The target is a bacterial EthD domain-containing protein: MDVRDFVDYYENKHVPFICSLAPVPAVYKRSYLKRGDALNMEDAAIGFDVVTETVFPDRAALQAWLGKIFAPGTRERVFADEEKFLDRSRYWAYVVEERVTSESCR

The starting binder is a nanobody (VHH): QLQLVESGGGLVQAGGSMRLSCAASGSISNYYIGWHRQAPGKQRELVAAILGEVPSYDDSVKGRFTISRDNTKNTVYLQMNSLKVEDTAVYYCAREDILRMRFDYWGQGTQVTVSS

Structure prediction before any mutation:
Amino acid sequence: MDVRDFVDYYENKHVPFICSLAPVPAVYKRSYLKRGDALNMEDAAIGFDVVTETVFPDRAALQAWLGKIFAPGTRERVFADEEKFLDRSRYWAYVVEERVTSESCR
Amino acid sequence: QLQLVESGGGLVQAGGSMRLSCAASGSISNYYIGWHRQAPGKQRELVAAILGEVPSYDDSVKGRFTISRDNTKNTVYLQMNSLKVEDTAVYYCAREDILRMRFDYWGQGTQVTVSS
């Protein structure tokens, strides 16, 4: 699947599908790598094309969302949809702690 | 190694109730715990799951089955009400690291038989 078809599927098929299963997170965004950009530190070992971020107010909200997405019956549909455009050998997921520099850092 | 032990199965008449227990040898409080069942000649299917305090159910059992947990006892329960003959199966408890989307520990199962 070329990158244009990958982006098209993710944005126009997968995201609407996920949003039909559970309320949209406060943040649900995809940041696609712009490969070949002169400002990049290119590395052929980087095997992903997108970073997807979901943000929740707390752990309970994250767990509620995951519980809906991966509920019995629904999880199989999500897996089947992901197989259409995702490469599982290049898939990673983490819960993170975010630190944001405020404007007062100046 | 985490061990999961199911109990509470047996024979029950249709319309009856039964509670299954899944005792864990270690903490399960942050894990996705699922009850699966496998009827003879059928594939194992996930019927109920709990993540934190959030339960979820397959449509075939919704309204009849209730999953809950007691983190102080490291135990997950499946309350099964209004049982039907088609609920007859071996019931398995399993733990999943949900970000890996793979159940990594399974119990040995407990038989539930629903007679008409």

The site is largely helical. Target Leu66, Phe70, Ala71 and Pro72 offer a nonpolar surface, flanked by target Arg59 and Arg75. The nanobody's CDR2 lies along target Gln63 to Ala71, CDR1 hydrogen-bonds to the backbone of target Phe70, and CDR3 reaches target Phe70, Arg75 and Phe79.

Numbering is sequential along each chain, and residues not marked as the target's belong to the binder. All structures and binding changes here are computed predictions rather than experimental observations.

## Round 1: N30D

Problem: How does N30D look for binding?

Solution: Promising: predicted binding improves. In CDR1, Asn30 only grazes target Arg59, whereas Asp30 forms a salt bridge with it. Adding a complementary charge at almost the same size probably explains the gain, even though Leu99 loses contact with target Tyr94. This variant becomes the incumbent, the design on which further mutations are made.

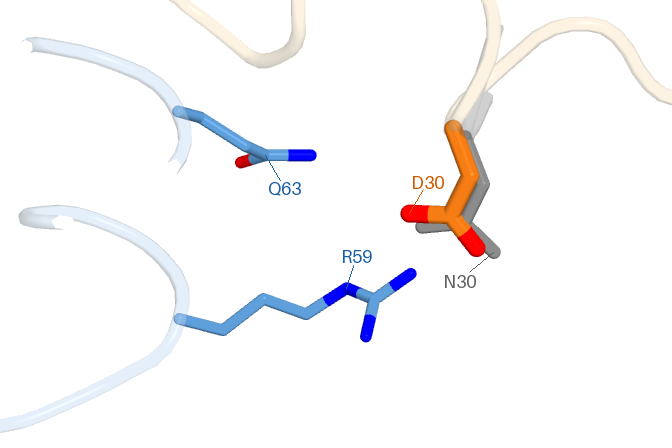
N30D, with the old side chain in gray, the new one in orange, and target Arg59 and Gln63 in blue. The close-ups each come from a single predicted structure, whose polar contacts are dashed; the text counts only contacts that most of the models share.

## Round 2: G52N and S56Y

Problem: Before G52N with S56Y goes on an order sheet, does the pair hurt binding?

Solution: Yes, predicted binding suffers greatly. In the incumbent's CDR2, Gly52 brushes target Gln63 and Ser56 rests against target Ala71. The variant cannot be placed reliably on the target. Both mutations add bulk, so crowding is plausible, but neither can be blamed individually.

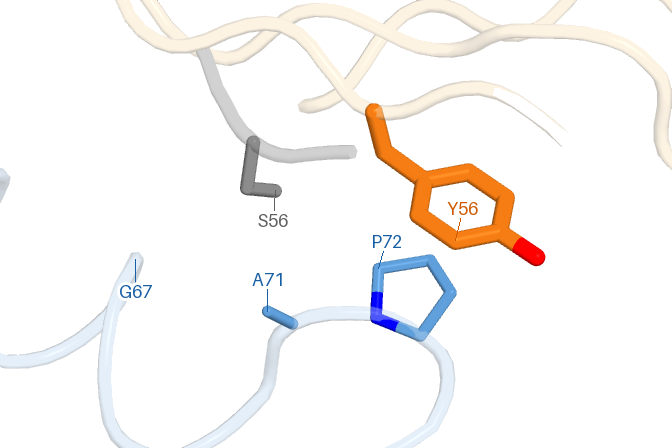
S56Y beside target Gly67, Ala71 and Pro72.

## Round 3: F103D

Problem: Could F103D weaken the interaction?

Solution: Unlikely; it is expected to strengthen it. Phe103 in CDR3 makes only marginal contact with target Arg75, and Asp103 has no steady partner. Elsewhere, Tyr32 gains packing against target Phe70 and a hydrogen bond to target Arg75, while Ile98 loses target Leu66 and Met101 loses target Phe70. A negative charge near the arginine may help, though no direct contact establishes this. F103D is carried forward.

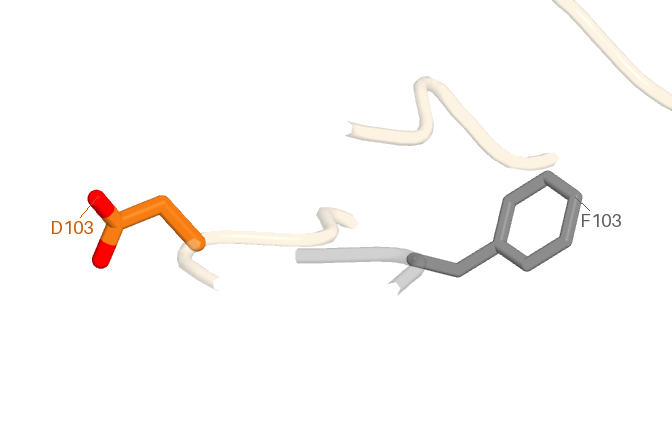
F103D, with the old binder laid onto the new pose and no target residue near enough to draw.

## Round 4: V54N and E96S

Problem: Is V54N with E96S predicted to strengthen or weaken binding?

Solution: It is predicted to strengthen it. Asn54 in CDR2 sits against target Ala64, as valine did. In CDR3, Ser96 gives up the salt bridge that Glu96 made with target Arg75, and Asp103 takes it over, while Tyr32 loses its hydrogen bond to that arginine. One acidic partner may be enough there, but this round cannot divide the credit. Both mutations join the incumbent.

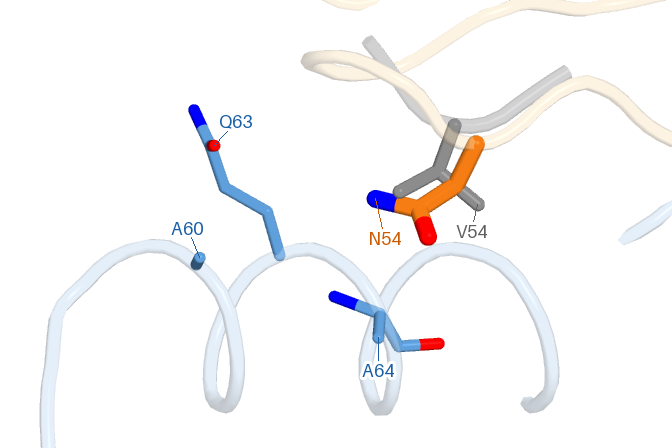
V54N beside target Ala60, Gln63 and Ala64.

## Round 5: Y32K and L51W

Problem: Does Y32K with L51W make a stronger binder than the incumbent, or a weaker one?

Solution: A far weaker one, by prediction. Tyr32 in CDR1 holds target Phe70 through packing and a backbone hydrogen bond, and Leu51 in CDR2 fits against target Gln63 and Leu66. No dependable pose emerges for the variant. Losing the tyrosine ring, forcing in a large indole, or both could be responsible.

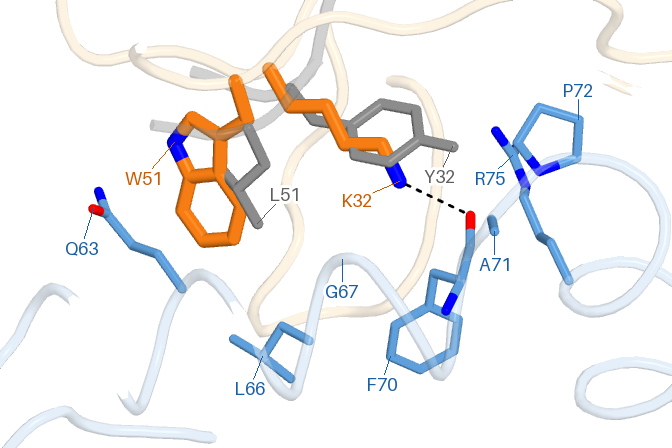
L51W and Y32K among target residues including Gln63, Leu66, Phe70 and Arg75.

## Round 6: A49I and D58V

Problem: Is the variant with A49I and D58V predicted to bind more strongly?

Solution: No, it is predicted to bind much more weakly. In CDR2, Ile49 keeps alanine's contact with target Pro72. Asp58 skims target Pro72 and Gly73, and Val58 skims only the proline. The larger changes are in CDR1: Asp30 loses its salt bridge, and Tyr32 leaves target Phe70 to hydrogen-bond with target Gln63. This suggests that the pair shifts how the binder sits.

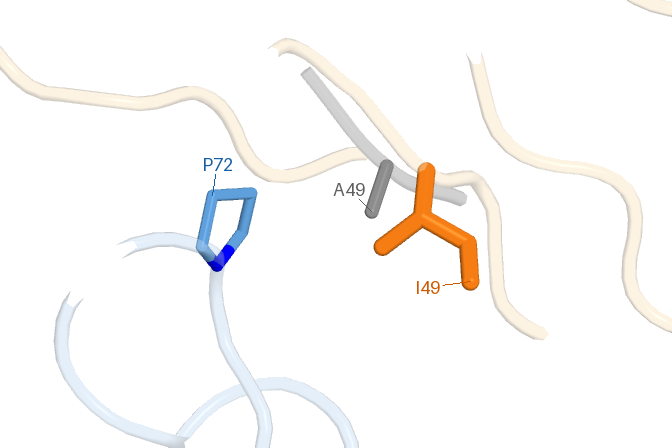
A49I beside target Pro72.

## Round 7: S56L

Problem: How does S56L look for binding?

Solution: Very poor; modelled binding deteriorates sharply. Leu56 keeps serine's contact with target Ala71 and adds target Gly67. Ser96 and Met101 also gain contacts, while Leu99 comes off target Phe70. These changes do not readily explain so large a loss, but leucine may be too bulky this close to the helix.

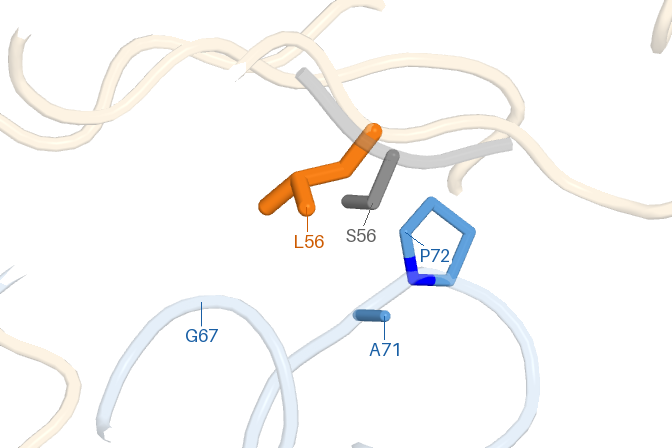
S56L beside target Gly67, Ala71 and Pro72.

## Round 8: L51I

Problem: Before L51I is ordered, is it expected to hurt binding?

Solution: No, it is computed to be essentially neutral. Ile51 lies against target Gln63 and Leu66 just as Leu51 does. This patch seems to accept different branching when size and hydrophobicity are preserved. The incumbent keeps leucine.

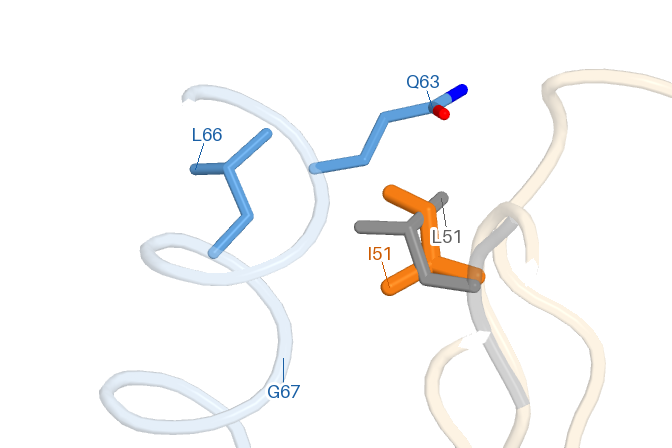
L51I beside target Gln63, Leu66 and Gly67.

## Round 9: A49L

Problem: Could A49L weaken the interaction?

Solution: Yes, the prediction is a large weakening. Ala49 nestles against target Pro72, but Leu49 only grazes that proline and target Phe70. As in round 6, Asp30 loses target Arg59 and Tyr32 trades target Phe70 for target Gln63. One mutation now reproduces that disruption, suggesting that bulk at position 49 displaces CDR1 from its partners.

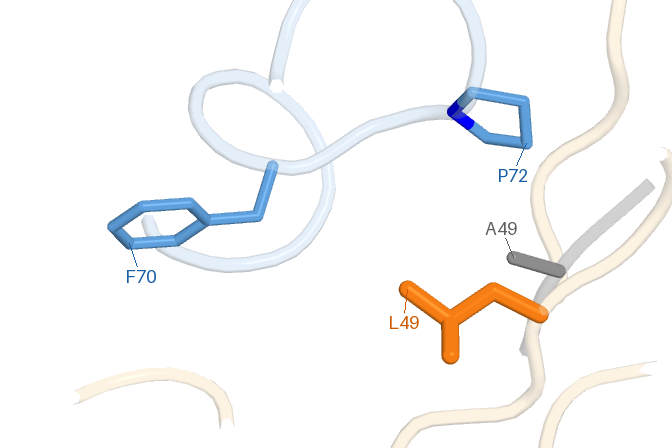
A49L beside target Phe70 and Pro72.

## Round 10: D103F

Problem: Is D103F predicted to strengthen or weaken binding?

Solution: It is predicted to weaken it. Restoring phenylalanine replaces the salt bridge to target Arg75 with simple packing. The Met101 backbone gains a hydrogen bond to that arginine, but framework Leu46 loses contact with it, and Ile98 loses target Phe70. Together with round 3, this suggests that a carboxylate suits the position better than a ring.

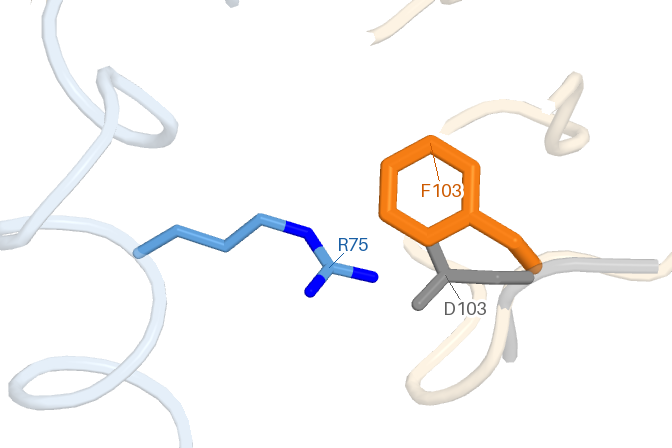
D103F beside target Arg75.

## Round 11: L51N and D58L

Problem: Which better describes L51N with D58L, a stronger binder than the incumbent or a weaker one?

Solution: A weaker one, as modelled. Asn51 exchanges leucine's packing against target Gln63 and Leu66 for a hydrogen bond to the backbone of target Gln63. Leu58 settles onto target Pro72, which aspartate scarcely reached, and Asp30 loses its salt bridge. Lost nonpolar contact at position 51 is a plausible cause, though the two effects are not separated.

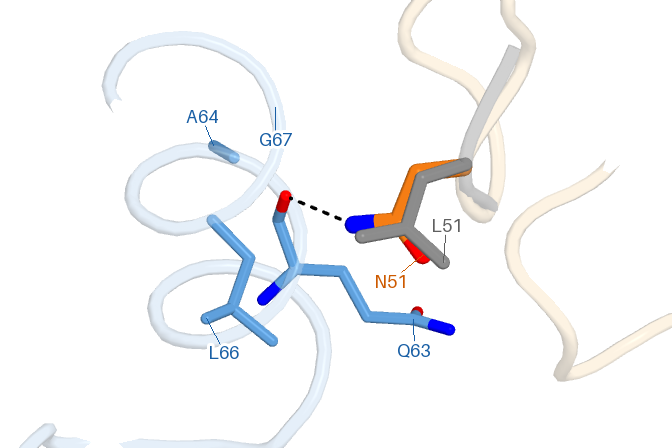
L51N beside target Gln63, Ala64, Leu66 and Gly67.

## Round 12: Y57I

Problem: Is the Y57I variant predicted to bind more strongly?

Solution: No, its predicted binding is comparable. Tyrosine and isoleucine at this CDR2 position both make only glancing contact with target Pro72, which may explain the tolerance. New contacts from Asp58, Ser96 and Met101 bring no evident benefit, and the incumbent stands.

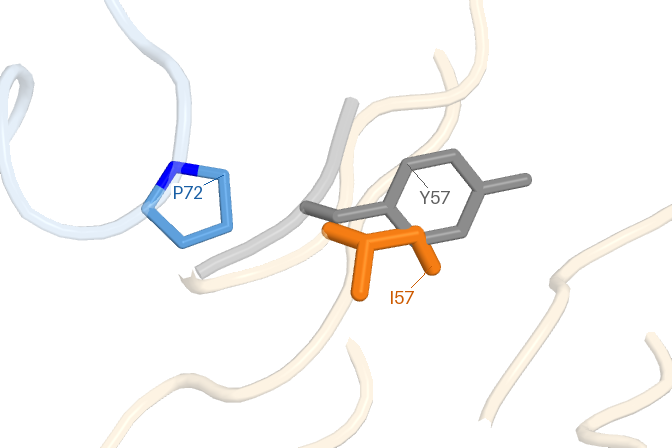
Y57I beside target Pro72.

## Round 13: L51S

Problem: How does L51S look for binding?

Solution: Poor; computed binding deteriorates. Ser51 hydrogen-bonds to the backbone of target Gln63 but gives up leucine's packing there and against target Leu66. The Asp30 salt bridge also goes, as do the contacts of Ala49 with target Pro72 and Leu99 with target Phe70. Hydrogen bonds, including new ones from CDR3, apparently cannot make up for this.

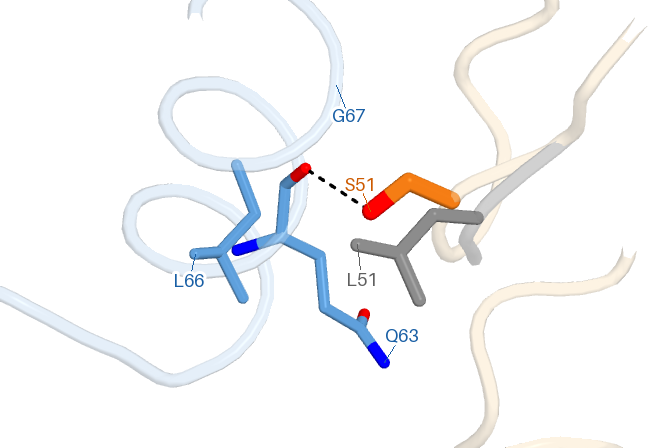
L51S beside target Gln63, Leu66 and Gly67.

## Round 14: S56I and L99E

Problem: Before S56I with L99E goes on an order sheet, does the pair hurt binding?

Solution: Yes, binding is predicted to suffer badly. In the incumbent, Ser56 meets target Ala71, and Leu99 in CDR3 covers target Phe70 and Ala93. The variant's placement is too uncertain to assign contacts. Bulk at position 56 echoes round 7, and glutamate is costly to bury against a nonpolar surface, so either mutation could contribute.

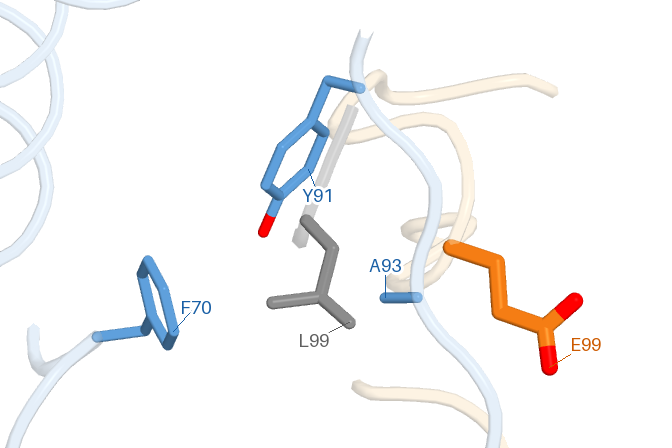
L99E, with the variant laid onto the earlier design's pose, beside target Phe70, Tyr91 and Ala93.

## Round 15: N54V and D103F

Problem: Could N54V with D103F weaken the interaction?

Solution: Yes, it is expected to weaken it greatly. Val54 touches target Ala64 as asparagine does, and Phe103 again forfeits the salt bridge to target Arg75. Tyr32 and Leu99 lose packing against target Phe70, and Ala49 loses target Pro72. The drop exceeds that of D103F alone, which suggests that Asn54 contributes, although its own contacts do not show why.

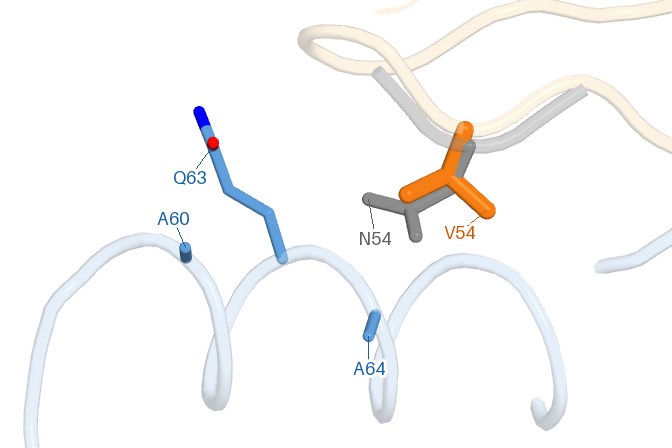
N54V beside target Ala60, Gln63 and Ala64.

## Round 16: Y32W and I98H

Problem: Is Y32W with I98H predicted to strengthen or weaken binding?

Solution: It is predicted to weaken it. Trp32 spreads across target Leu66, Gly67 and Phe70 but lacks tyrosine's hydrogen bond to the target backbone. In CDR3, His98 finds no stable partner where Ile98 touched target Phe70. Neighboring contacts rearrange, with Met101 leaving target Phe79. Either the missing hydrogen bond or the disturbed CDR3 packing could account for the decline.

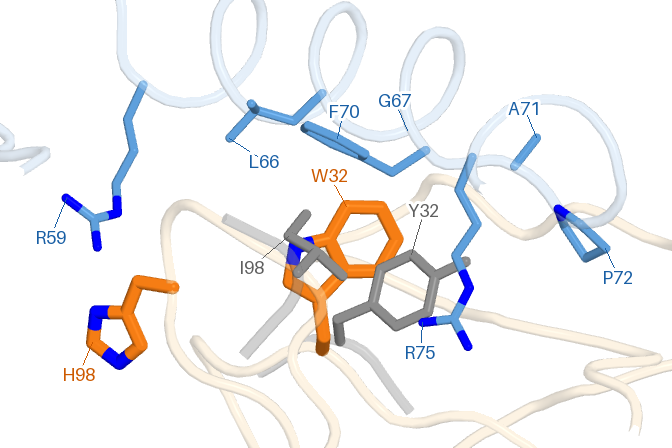
Y32W and I98H among target residues including Leu66, Gly67 and Phe70.

## Round 17: L51H

Problem: Is the L51H variant a stronger binder than the incumbent, or a weaker one?

Solution: A weaker one, according to the prediction. His51 retains leucine's contacts with target Gln63 and Leu66 and adds a hydrogen bond to that glutamine's backbone, while Ser96 gains one to target Arg75. The contacts alone do not explain the loss. Stripping water from a polar ring may cost more than the bonds return.

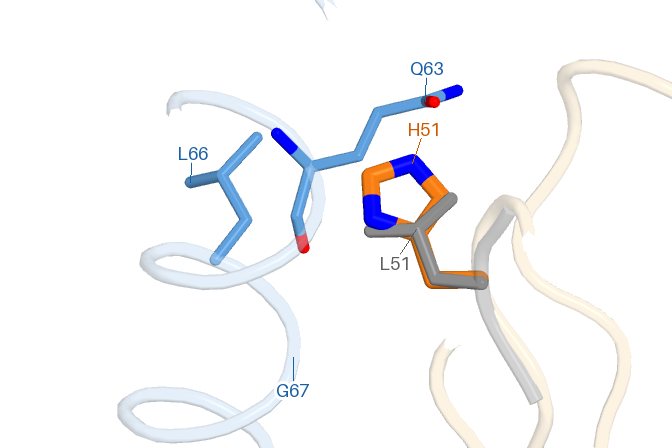
L51H beside target Gln63, Leu66 and Gly67.

## Round 18: G52T

Problem: Is the G52T variant predicted to bind more strongly?

Solution: No, it is predicted to bind more weakly. Gly52 hardly reaches target Gln63, whereas Thr52 both presses against it and hydrogen-bonds to it. Leu99, however, loses target Phe70. The local gains do not account for the outcome; glycine may permit a CDR2 shape that threonine strains.

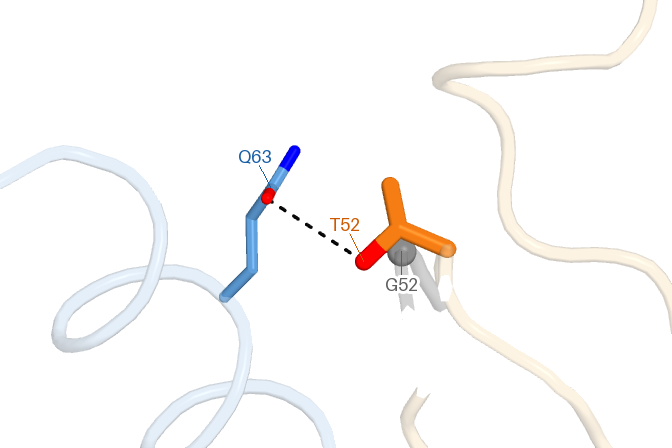
G52T beside target Gln63.

## What the target wants

The best design is the incumbent from round 4, which carries N30D, V54N, E96S and F103D and is predicted to bind far better than the start: QLQLVESGGGLVQAGGSMRLSCAASGSISDYYIGWHRQAPGKQRELVAAILGENPSYDDSVKGRFTISRDNTKNTVYLQMNSLKVEDTAVYYCARSDILRMRDDYWGQGTQVTVSS

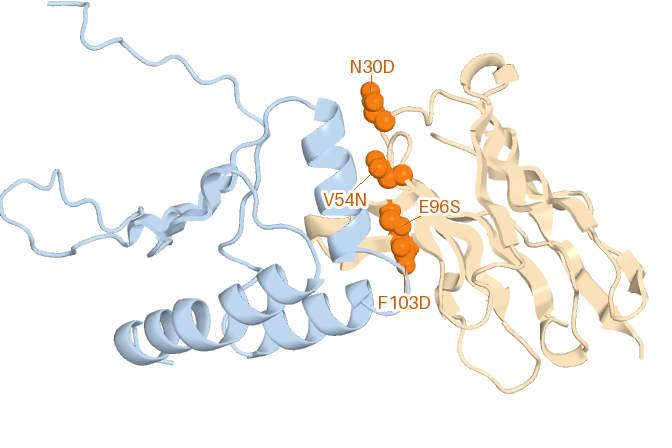
The final complex, with the target in pale blue, the binder in pale orange, and side chains that differ from the start as orange spheres.

The predictions favor a nonpolar center with an acidic residue on each flank: Asp30 for target Arg59 and Asp103 for target Arg75. In the center, Tyr32, Ile98 and Leu99 gather around target Phe70, with the tyrosine also bonding to its backbone. Met101 covers target Phe79, and Leu46 meets target Pro72 and Arg75. Position 51 does best with leucine or isoleucine against target Gln63 and Leu66, and asparagine appears preferable to valine at position 54.

The predictions also favor keeping Ala49, Gly52 and Ser56 small where CDR2 runs close to the target. They disfavor bulk at those positions, polar side chains at position 51, and a return to phenylalanine at position 103, even when such changes add contacts or hydrogen bonds.